# Fitting a nanobody to a bacterial DUF1810 family protein

This site on a bacterial DUF1810 family protein poses a mixed chemical problem. Its helices and loops put aliphatic and aromatic side chains beside charged ones, so a binder must cover greasy surface without stranding polar groups.

Target: MPDNDVTRFTIAQEGVLEEVEAELEAGKKRSHWMWFIFPQLVQLGHSPTARYFGVADLAEARRYLADPILGDRLRRHVRLVLRHQGRTAREILGTPDDAKLRSCLTLFKAAASGPEDARLFQDGLDRFYGGEPDPRTTRLLEG

Starting nanobody: DVQLVESGGGLVQPGGSLRLSCAASESKFSISTMAWYRQGPGEQRELVAVIGQSGEQMYADSVKGRFTISRDNAKNMVYLLMSNLRPEDTAVYYCNRFIGEPWGQGTQVTVSS

The predicted pose of the binder on its target:
């Protein structure tokens, strides 16, 4: 099993971050990076990338968001997606990655320690998903 | 974009060693995190080892202590040195970037008693 600390995300992002941010700024995802840029609970995925980068639980999501590098990157990346006011999540990310963003926003809203972060992730849910959280993520977090 | 060619597989006895190679055609190799994956018969593809652009290494628990990933950025090569091989290591082995599709053909490793 790979090491489960959040360092795996930092290492993965080092080699691709410029490419990812250019795609987000353009409003069109062109390559595969959802699981380590917009993380989700591990139970939601089946690919090798999902098994390696899937977030184990709410505690790990909190550590991710509290990490000064990873938390800042996640906030920045969500803001970049939100800048594309005339586009749907599907137009920006494609299918099924639009559903992965919903899962990520739901998870990190639950992980948020303060009102600014909670508002940011809810703004994403409001803009792209009618304010509705991902029901699979909500169920997993409830137990 | 990047084409990746895996090689070095073969038939080996338990306890044996093999060295897999991954030749990248290009361009962003030296700044990319690279990985080896494997897919056994009837199984899903799984992550085996990861190497960052600066050489940081991570391994699946099932191969820790037996496998070593390395890279040669000047030659655009990634390697997987596999030691003390077991029948459960039998698989097609693939290299890729984390953002990588399409997959290459892979290289077959068969560990047979």

Structures and binding outcomes here are all computed, not measured. Numbering runs sequentially along each chain, without an antibody scheme. Every swap is in the nanobody, and each variant is built on and compared with the best design so far.

## Arginine 97 to proline, isoleucine 99 to phenylalanine

The starting nanobody has no reliable modelled placement, so these CDR3 residues have no assignable partners. The pair is predicted to weaken binding and is dropped. Placement stays uncertain, leaving no contacts to explain why.

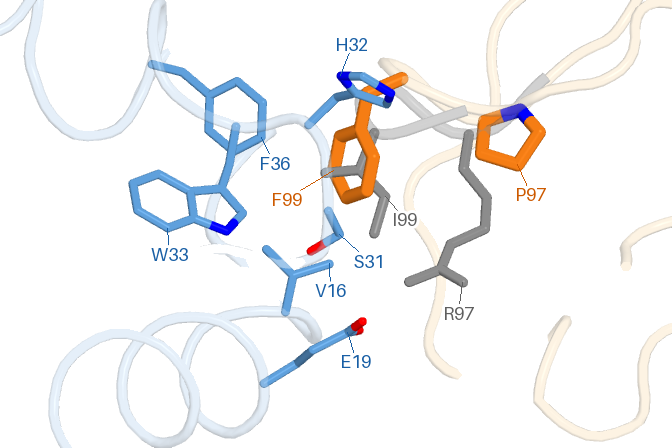
Arginine 97 to proline and isoleucine 99 to phenylalanine near target Glu19 and His32, with old side chains gray, new ones orange and target residues blue. In every panel, a dashed line is a polar contact in that particular model; some don't hold up in repeat predictions, and the text doesn't count them.

## Glycine 52 to arginine, glutamate 101 to aspartate

Partners are likewise unknown for Gly52 in CDR2 and Glu101 in CDR3. Predicted binding weakens, again with no dependable complex to interpret, and the starting design stays.

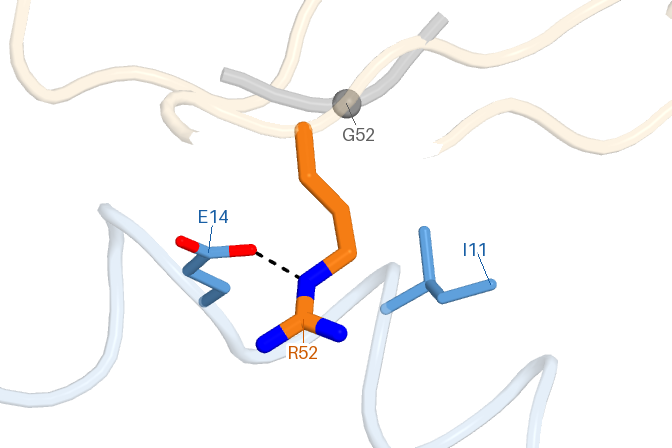
Glycine 52 to arginine, with target Ile11 and Glu14.

## Methionine 58 to alanine, isoleucine 99 to threonine

These swaps shrink hydrophobic residues in CDR2 and CDR3 whose contacts are undefined. They are predicted to weaken binding and are discarded, with no trustworthy structure to supply a reason.

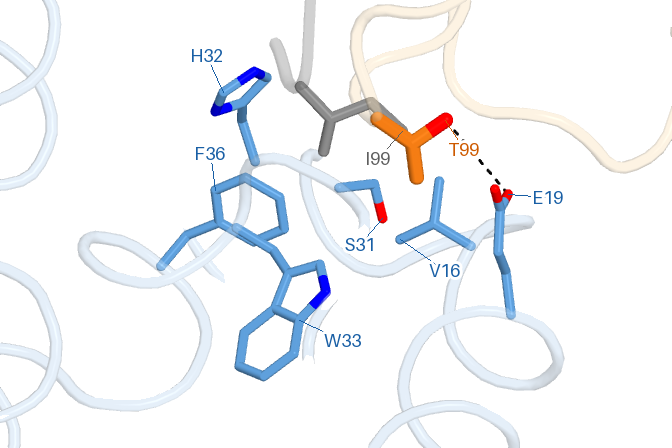
Isoleucine 99 to threonine, with target Val16, His32 and Trp33.

## Phenylalanine 98 to leucine, glycine 100 to aspartate

Neither CDR3 residue has established contacts. This variant is predicted to strengthen binding greatly and becomes the best design so far.

The nanobody now docks convincingly. Leu98 rests against target Ala12, Phe36 and Phe53, while Asp100 only grazes target His32. Leucine may fit this hydrophobic patch better than a ring, or aspartate may restrain the loop. Their contributions cannot be separated.

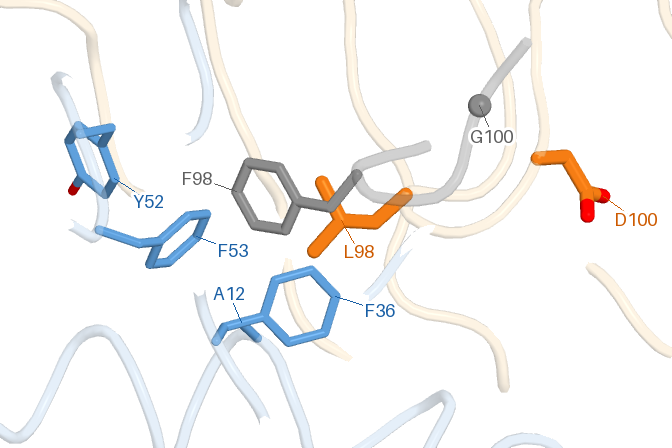
Phenylalanine 98 to leucine and glycine 100 to aspartate, with target Ala12, Phe36 and Phe53.

## Glycine 52 to phenylalanine, tyrosine 59 to phenylalanine, isoleucine 99 to asparagine

In CDR2, Gly52 skims target Ile11 and Glu14, and Tyr59 brushes target Tyr52. Ile99 nestles among target Val16, Glu19, Ser31, His32, Trp33 and Phe36, with a backbone-to-backbone hydrogen bond to His32.

Predicted binding weakens sharply, and the variant is dropped. It no longer docks reliably, perhaps because asparagine's amide is costly to bury among those rings.

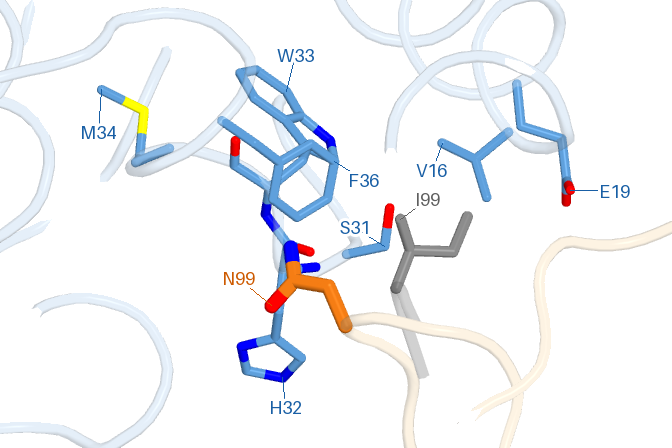
Isoleucine 99 to asparagine, overlaid on the earlier pose, with target His32, Trp33 and Phe36.

## Serine 32 to lysine, isoleucine 99 to threonine

Ser32 in CDR1 lightly touches target Gly15, while Ile99 fills the patch around target Trp33. The swaps are predicted to weaken binding greatly and are not kept.

Lys32 forms a salt bridge with target Glu19, but Thr99 retains only target His32, and binder Thr33 loses its hydrogen bond to target Ala12. The new charge pair apparently cannot repay those losses.

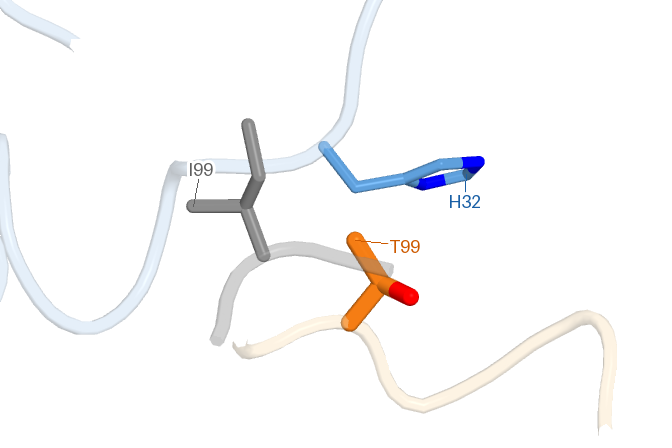
Isoleucine 99 to threonine beside target His32, with the old binder overlaid on the new pose.

## Threonine 33 to aspartate, methionine 58 to leucine, leucine 98 to alanine

Thr33 in CDR1 hydrogen-bonds to the target backbone at Ile11, Ala12 and Gly15. Met58 lies against target Arg8, Ile11, Tyr52 and Phe53, and Leu98 occupies its hydrophobic patch.

Modelled binding weakens severely, ruling the variant out. No credible placement remains. Aspartate lacks threonine's hydrogen-bond donor and alanine probably leaves a cavity, so either could contribute.

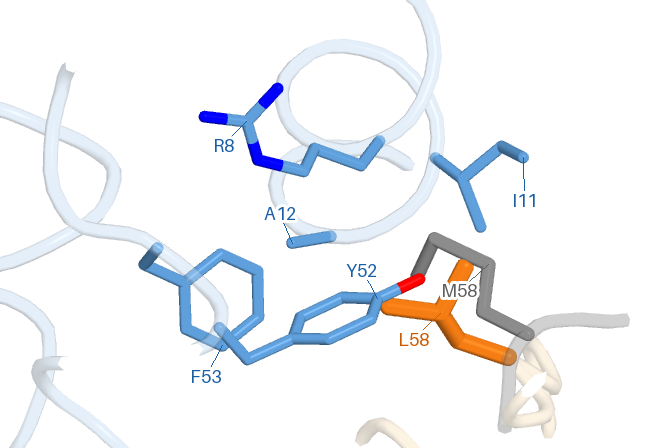
Methionine 58 to leucine, with target Arg8, Ile11 and Tyr52.

## Glycine 52 to valine, glutamate 56 to tyrosine, isoleucine 99 to phenylalanine

Gly52 skims target Ile11, Glu56 in CDR2 leans on that same residue, and Ile99 sits against target Trp33 and its neighbours. The combination is predicted to weaken binding greatly and is discarded. Docking becomes uncertain, possibly because the larger side chains crowd the interface.

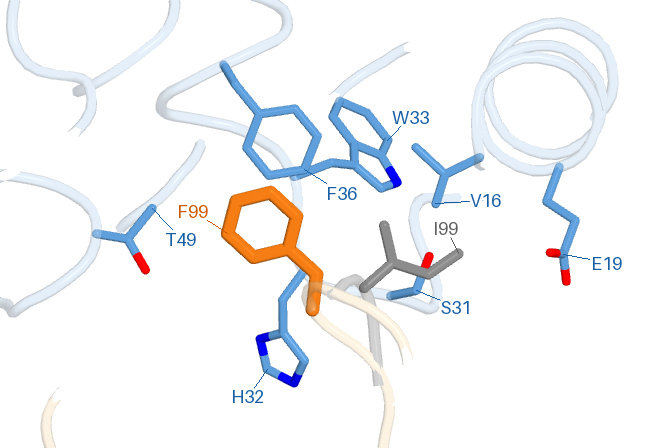
Isoleucine 99 to phenylalanine, overlaid on the earlier pose, with target Val16, Trp33 and Phe36.

## Glycine 52 to valine, glutamate 101 to aspartate

Gly52 lies near target Ile11 and Glu14, while Glu101 touches and hydrogen-bonds to target His32. Predicted binding is far weaker, so neither swap stays.

Asp101 still touches His32, but Val52 finds no lasting partner, and binder Thr33 loses its bonds to the target backbone. Bulk at position 52 may push the nanobody off that helix.

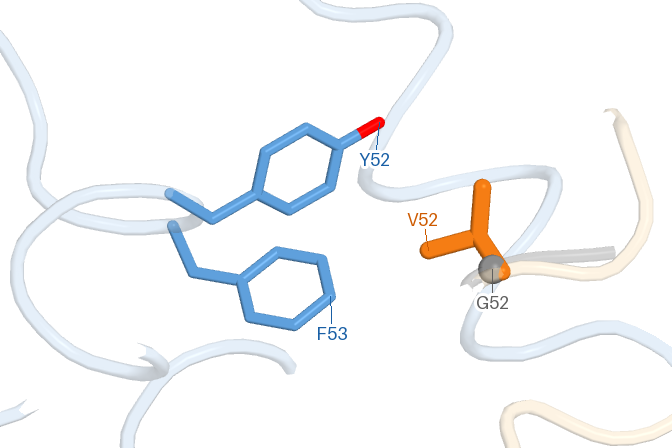
Glycine 52 to valine, with target Tyr52 and Phe53 and the old binder overlaid on the new pose.

## Glutamine 53 to lysine, glutamate 101 to tyrosine

Gln53 in CDR2 meets target Glu14 through packing and a backbone hydrogen bond, and Glu101 bonds to target His32. This pair is predicted to weaken binding and is set aside.

Lys53 touches target Glu14 and Gly15, and Tyr101 touches His32, but neither keeps its hydrogen bond. Binder Thr33 also loses its bond to target Ile11. These losses seem to outweigh a new salt bridge from binder Lys28 to target Glu19.

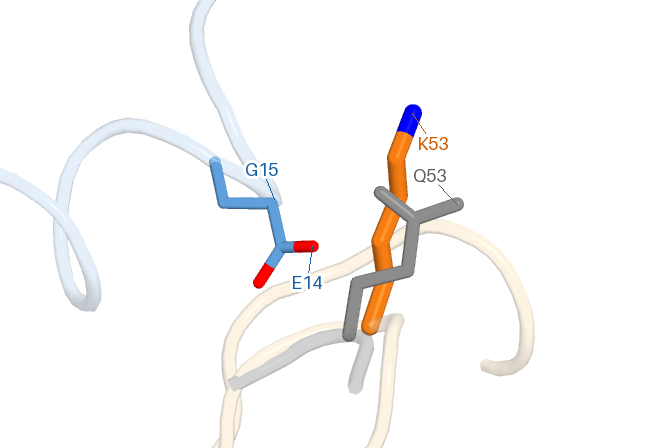
Glutamine 53 to lysine, with target Glu14 and Gly15.

## Serine 32 to valine, arginine 97 to valine, leucine 98 to tryptophan

Ser32 grazes target Gly15, Arg97 forms a salt bridge with target Glu19, and Leu98 meets target Ala12, Phe36 and Phe53. Binding is predicted to weaken greatly, and the variant is dropped.

No dependable complex emerges. Valine cannot make the salt bridge, and tryptophan may be too large for leucine's place.

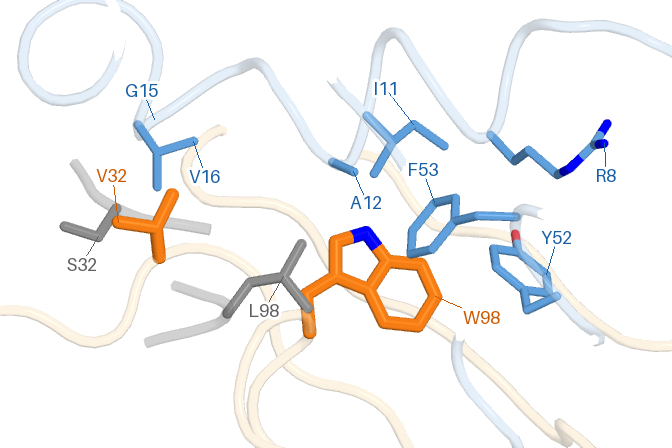
Leucine 98 to tryptophan and serine 32 to valine, with target Ala12, Gly15 and Phe53.

## Serine 32 to valine, arginine 97 to glutamate

Ser32 borders target Gly15, and Arg97 pairs with target Glu19. These swaps weaken predicted binding sharply and are not carried forward.

Val32 reaches target Val16, but Glu97 has no stable partner, and binder Ile99 loses target Val16 and Glu19, although new contacts form elsewhere. Repulsion between the glutamates plausibly shifts CDR3.

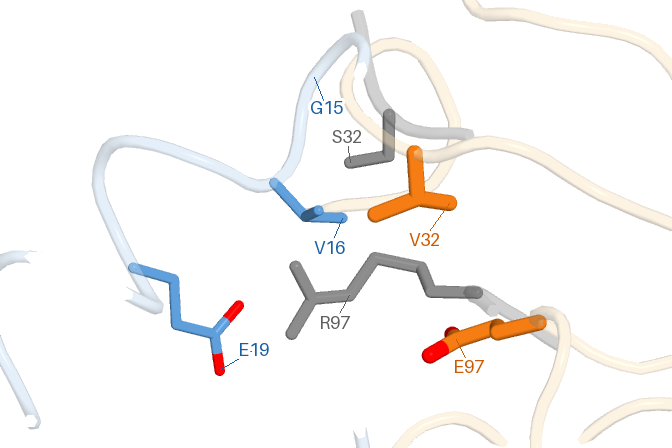
Serine 32 to valine and arginine 97 to glutamate, with target Val16 and Glu19.

## Glutamine 53 to lysine, glutamate 56 to arginine

Gln53 contacts target Glu14, and Glu56 rests on target Ile11. The pair is predicted to strengthen binding, giving a new best design so far.

Lys53 preserves the packing and backbone bond to Glu14, while Arg56 keeps Ile11 and adds a salt bridge to Glu14. Binder Met58 gains target Ala12, though binder Glu101 loses its bond to target His32. Turning a negative charge positive beside an acidic residue is the likeliest benefit, but it is not tested alone.

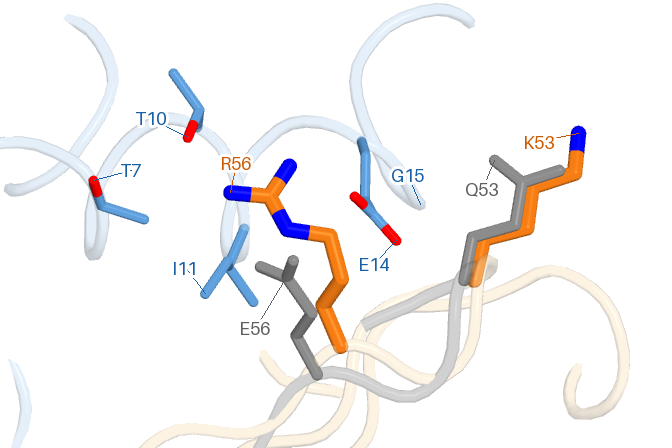
Glutamate 56 to arginine and glutamine 53 to lysine, with target Ile11 and Glu14.

## Serine 32 to lysine, glycine 52 to threonine

Ser32 now brushes target Gly15 and Glu19, and Gly52 skims target Ile11 and Glu14. Computed binding weakens greatly, so both swaps are dropped.

Lys32 pairs with Glu19, and Thr52 contacts Ile11 and hydrogen-bonds to Glu14. However, binder Thr33 lets go of target Ala12, and binder Lys53 loses its backbone bond to Glu14. The new contacts appear to displace more useful ones.

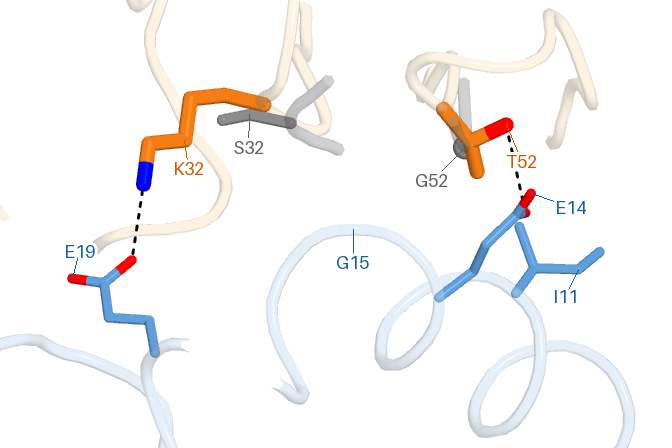
Glycine 52 to threonine and serine 32 to lysine, with target Ile11, Glu14 and Glu19.

## Threonine 33 to leucine, arginine 56 to leucine, methionine 58 to serine

Thr33 bonds to the target backbone at Ala12 and Gly15, Arg56 pairs with target Glu14, and Met58 spans target Arg8, Ile11, Ala12, Tyr52 and Phe53. The variant is predicted to weaken binding greatly and is discarded.

Leu33 lies against target Ala12, Gly15 and Val16, Leu56 keeps Ile11, and Ser58 touches Arg8 and bonds to Tyr52. Binder Lys53 and Ser54 lose backbone bonds to Glu14. Greasy contact seems a poor substitute for polar bonds along this helix.

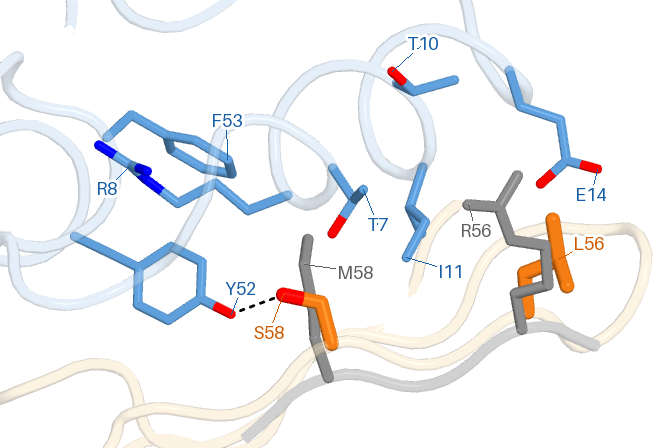
Methionine 58 to serine and arginine 56 to leucine, with target Arg8, Glu14 and Tyr52.

## Glycine 52 to threonine, arginine 56 to leucine, methionine 58 to serine

Gly52 and Arg56 face target Ile11 and Glu14, while Met58 reaches from target Arg8 to Phe53. Predicted binding weakens, and the best design so far stands.

Thr52 hydrogen-bonds to Glu14 and Ser58 to target Tyr52. The likely costs are the missing salt bridge at Leu56 and, as with the earlier threonine at 52, lost bonds from binder Thr33 and Lys53 to target Ala12 and Glu14.

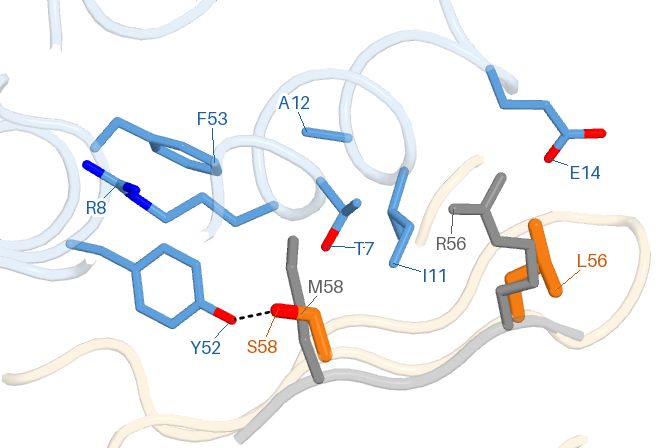
Methionine 58 to serine and arginine 56 to leucine, with target Ile11, Glu14 and Tyr52.

## Tyrosine 59 to histidine, leucine 98 to proline

Tyr59 makes a backbone hydrogen bond with target Tyr52, and Leu98 contacts target Ala12, Phe36 and Phe53. The swaps are predicted to weaken binding severely and are left behind.

His59 only grazes Tyr52, Pro98 keeps just Phe36, and binder Met58 loses target Ala12, Tyr52 and Phe53. Proline probably underfills the patch and may bend CDR3.

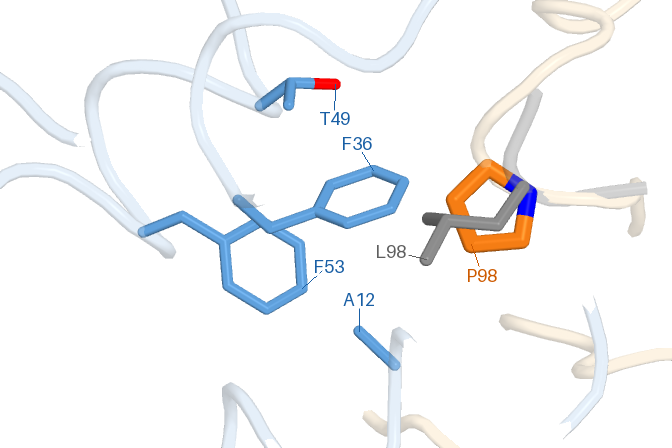
Leucine 98 to proline, with target Ala12, Phe36 and Phe53.

## Methionine 34 to valine, glutamine 57 to alanine, methionine 58 to serine

Met34 in CDR1 has no lasting target partner, Gln57 in CDR2 brushes target Ile11, and Met58 covers the patch around target Tyr52. Together the swaps are predicted to strengthen binding, and all are kept.

Val34 and Ala57 add no contacts. Ser58 touches target Arg8 and bonds to Tyr52 through both backbone and side chain. Binder Val50 gains Tyr52, and binder Thr33 and Lys53 settle against target Gly15. Smaller side chains may allow a closer fit. Serine also appears in the losing variants that lack Arg56, so any benefit from it probably depends on context.

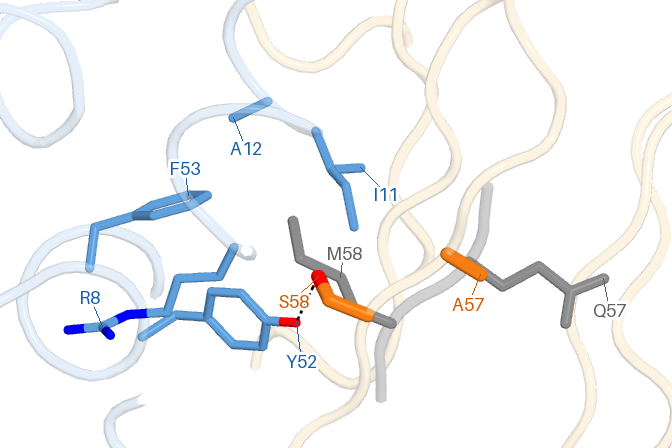
Methionine 58 to serine and glutamine 57 to alanine, with target Arg8, Ile11 and Tyr52.

## What this target wants from a binder

That last variant is the best overall, with far stronger predicted binding than the start. It carries Val34, Lys53, Arg56, Ala57, Ser58, Leu98 and Asp100.

Final nanobody: DVQLVESGGGLVQPGGSLRLSCAASESKFSISTVAWYRQGPGEQRELVAVIGKSGRASYADSVKGRFTISRDNAKNMVYLLMSNLRPEDTAVYYCNRLIDEPWGQGTQVTVSS

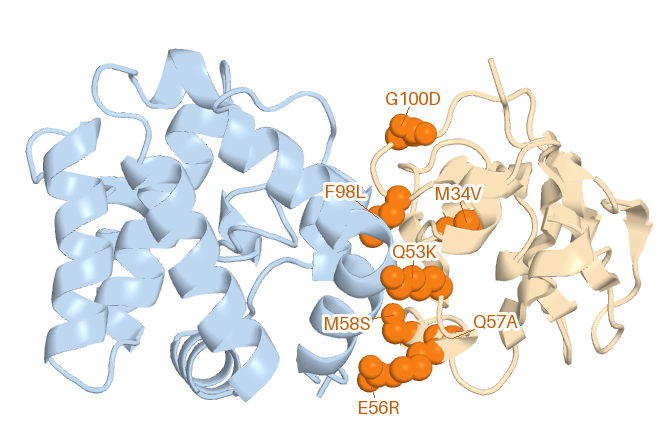
The final complex, with the target pale blue, the binder pale orange and side chains that differ from the start as orange spheres.

The predictions favor medium-sized aliphatic side chains at binder positions 98 and 99, against the target's aromatic patch around Phe36. They favor positive charges at 56 and 97, opposite target Glu14 and Glu19, and a small hydrogen-bond donor at 33 for the helix backbone. With those in place, serine at 58 suits target Tyr52. The framework contributes too: binder Tyr37, Arg45 and Leu47 cover target Pro48, Gln44 bonds to target Arg51, and Lys64 pairs with target Asp3.

Because the swaps come in groups, individual blame remains an inference. Still, the predictions disfavor enlarging binder Gly52, putting rings or smaller residues at 98 or 99, making 99 polar, and removing the arginine at 56 or 97. They also disfavor gaining a new contact at the expense of Thr33's hold on the target helix.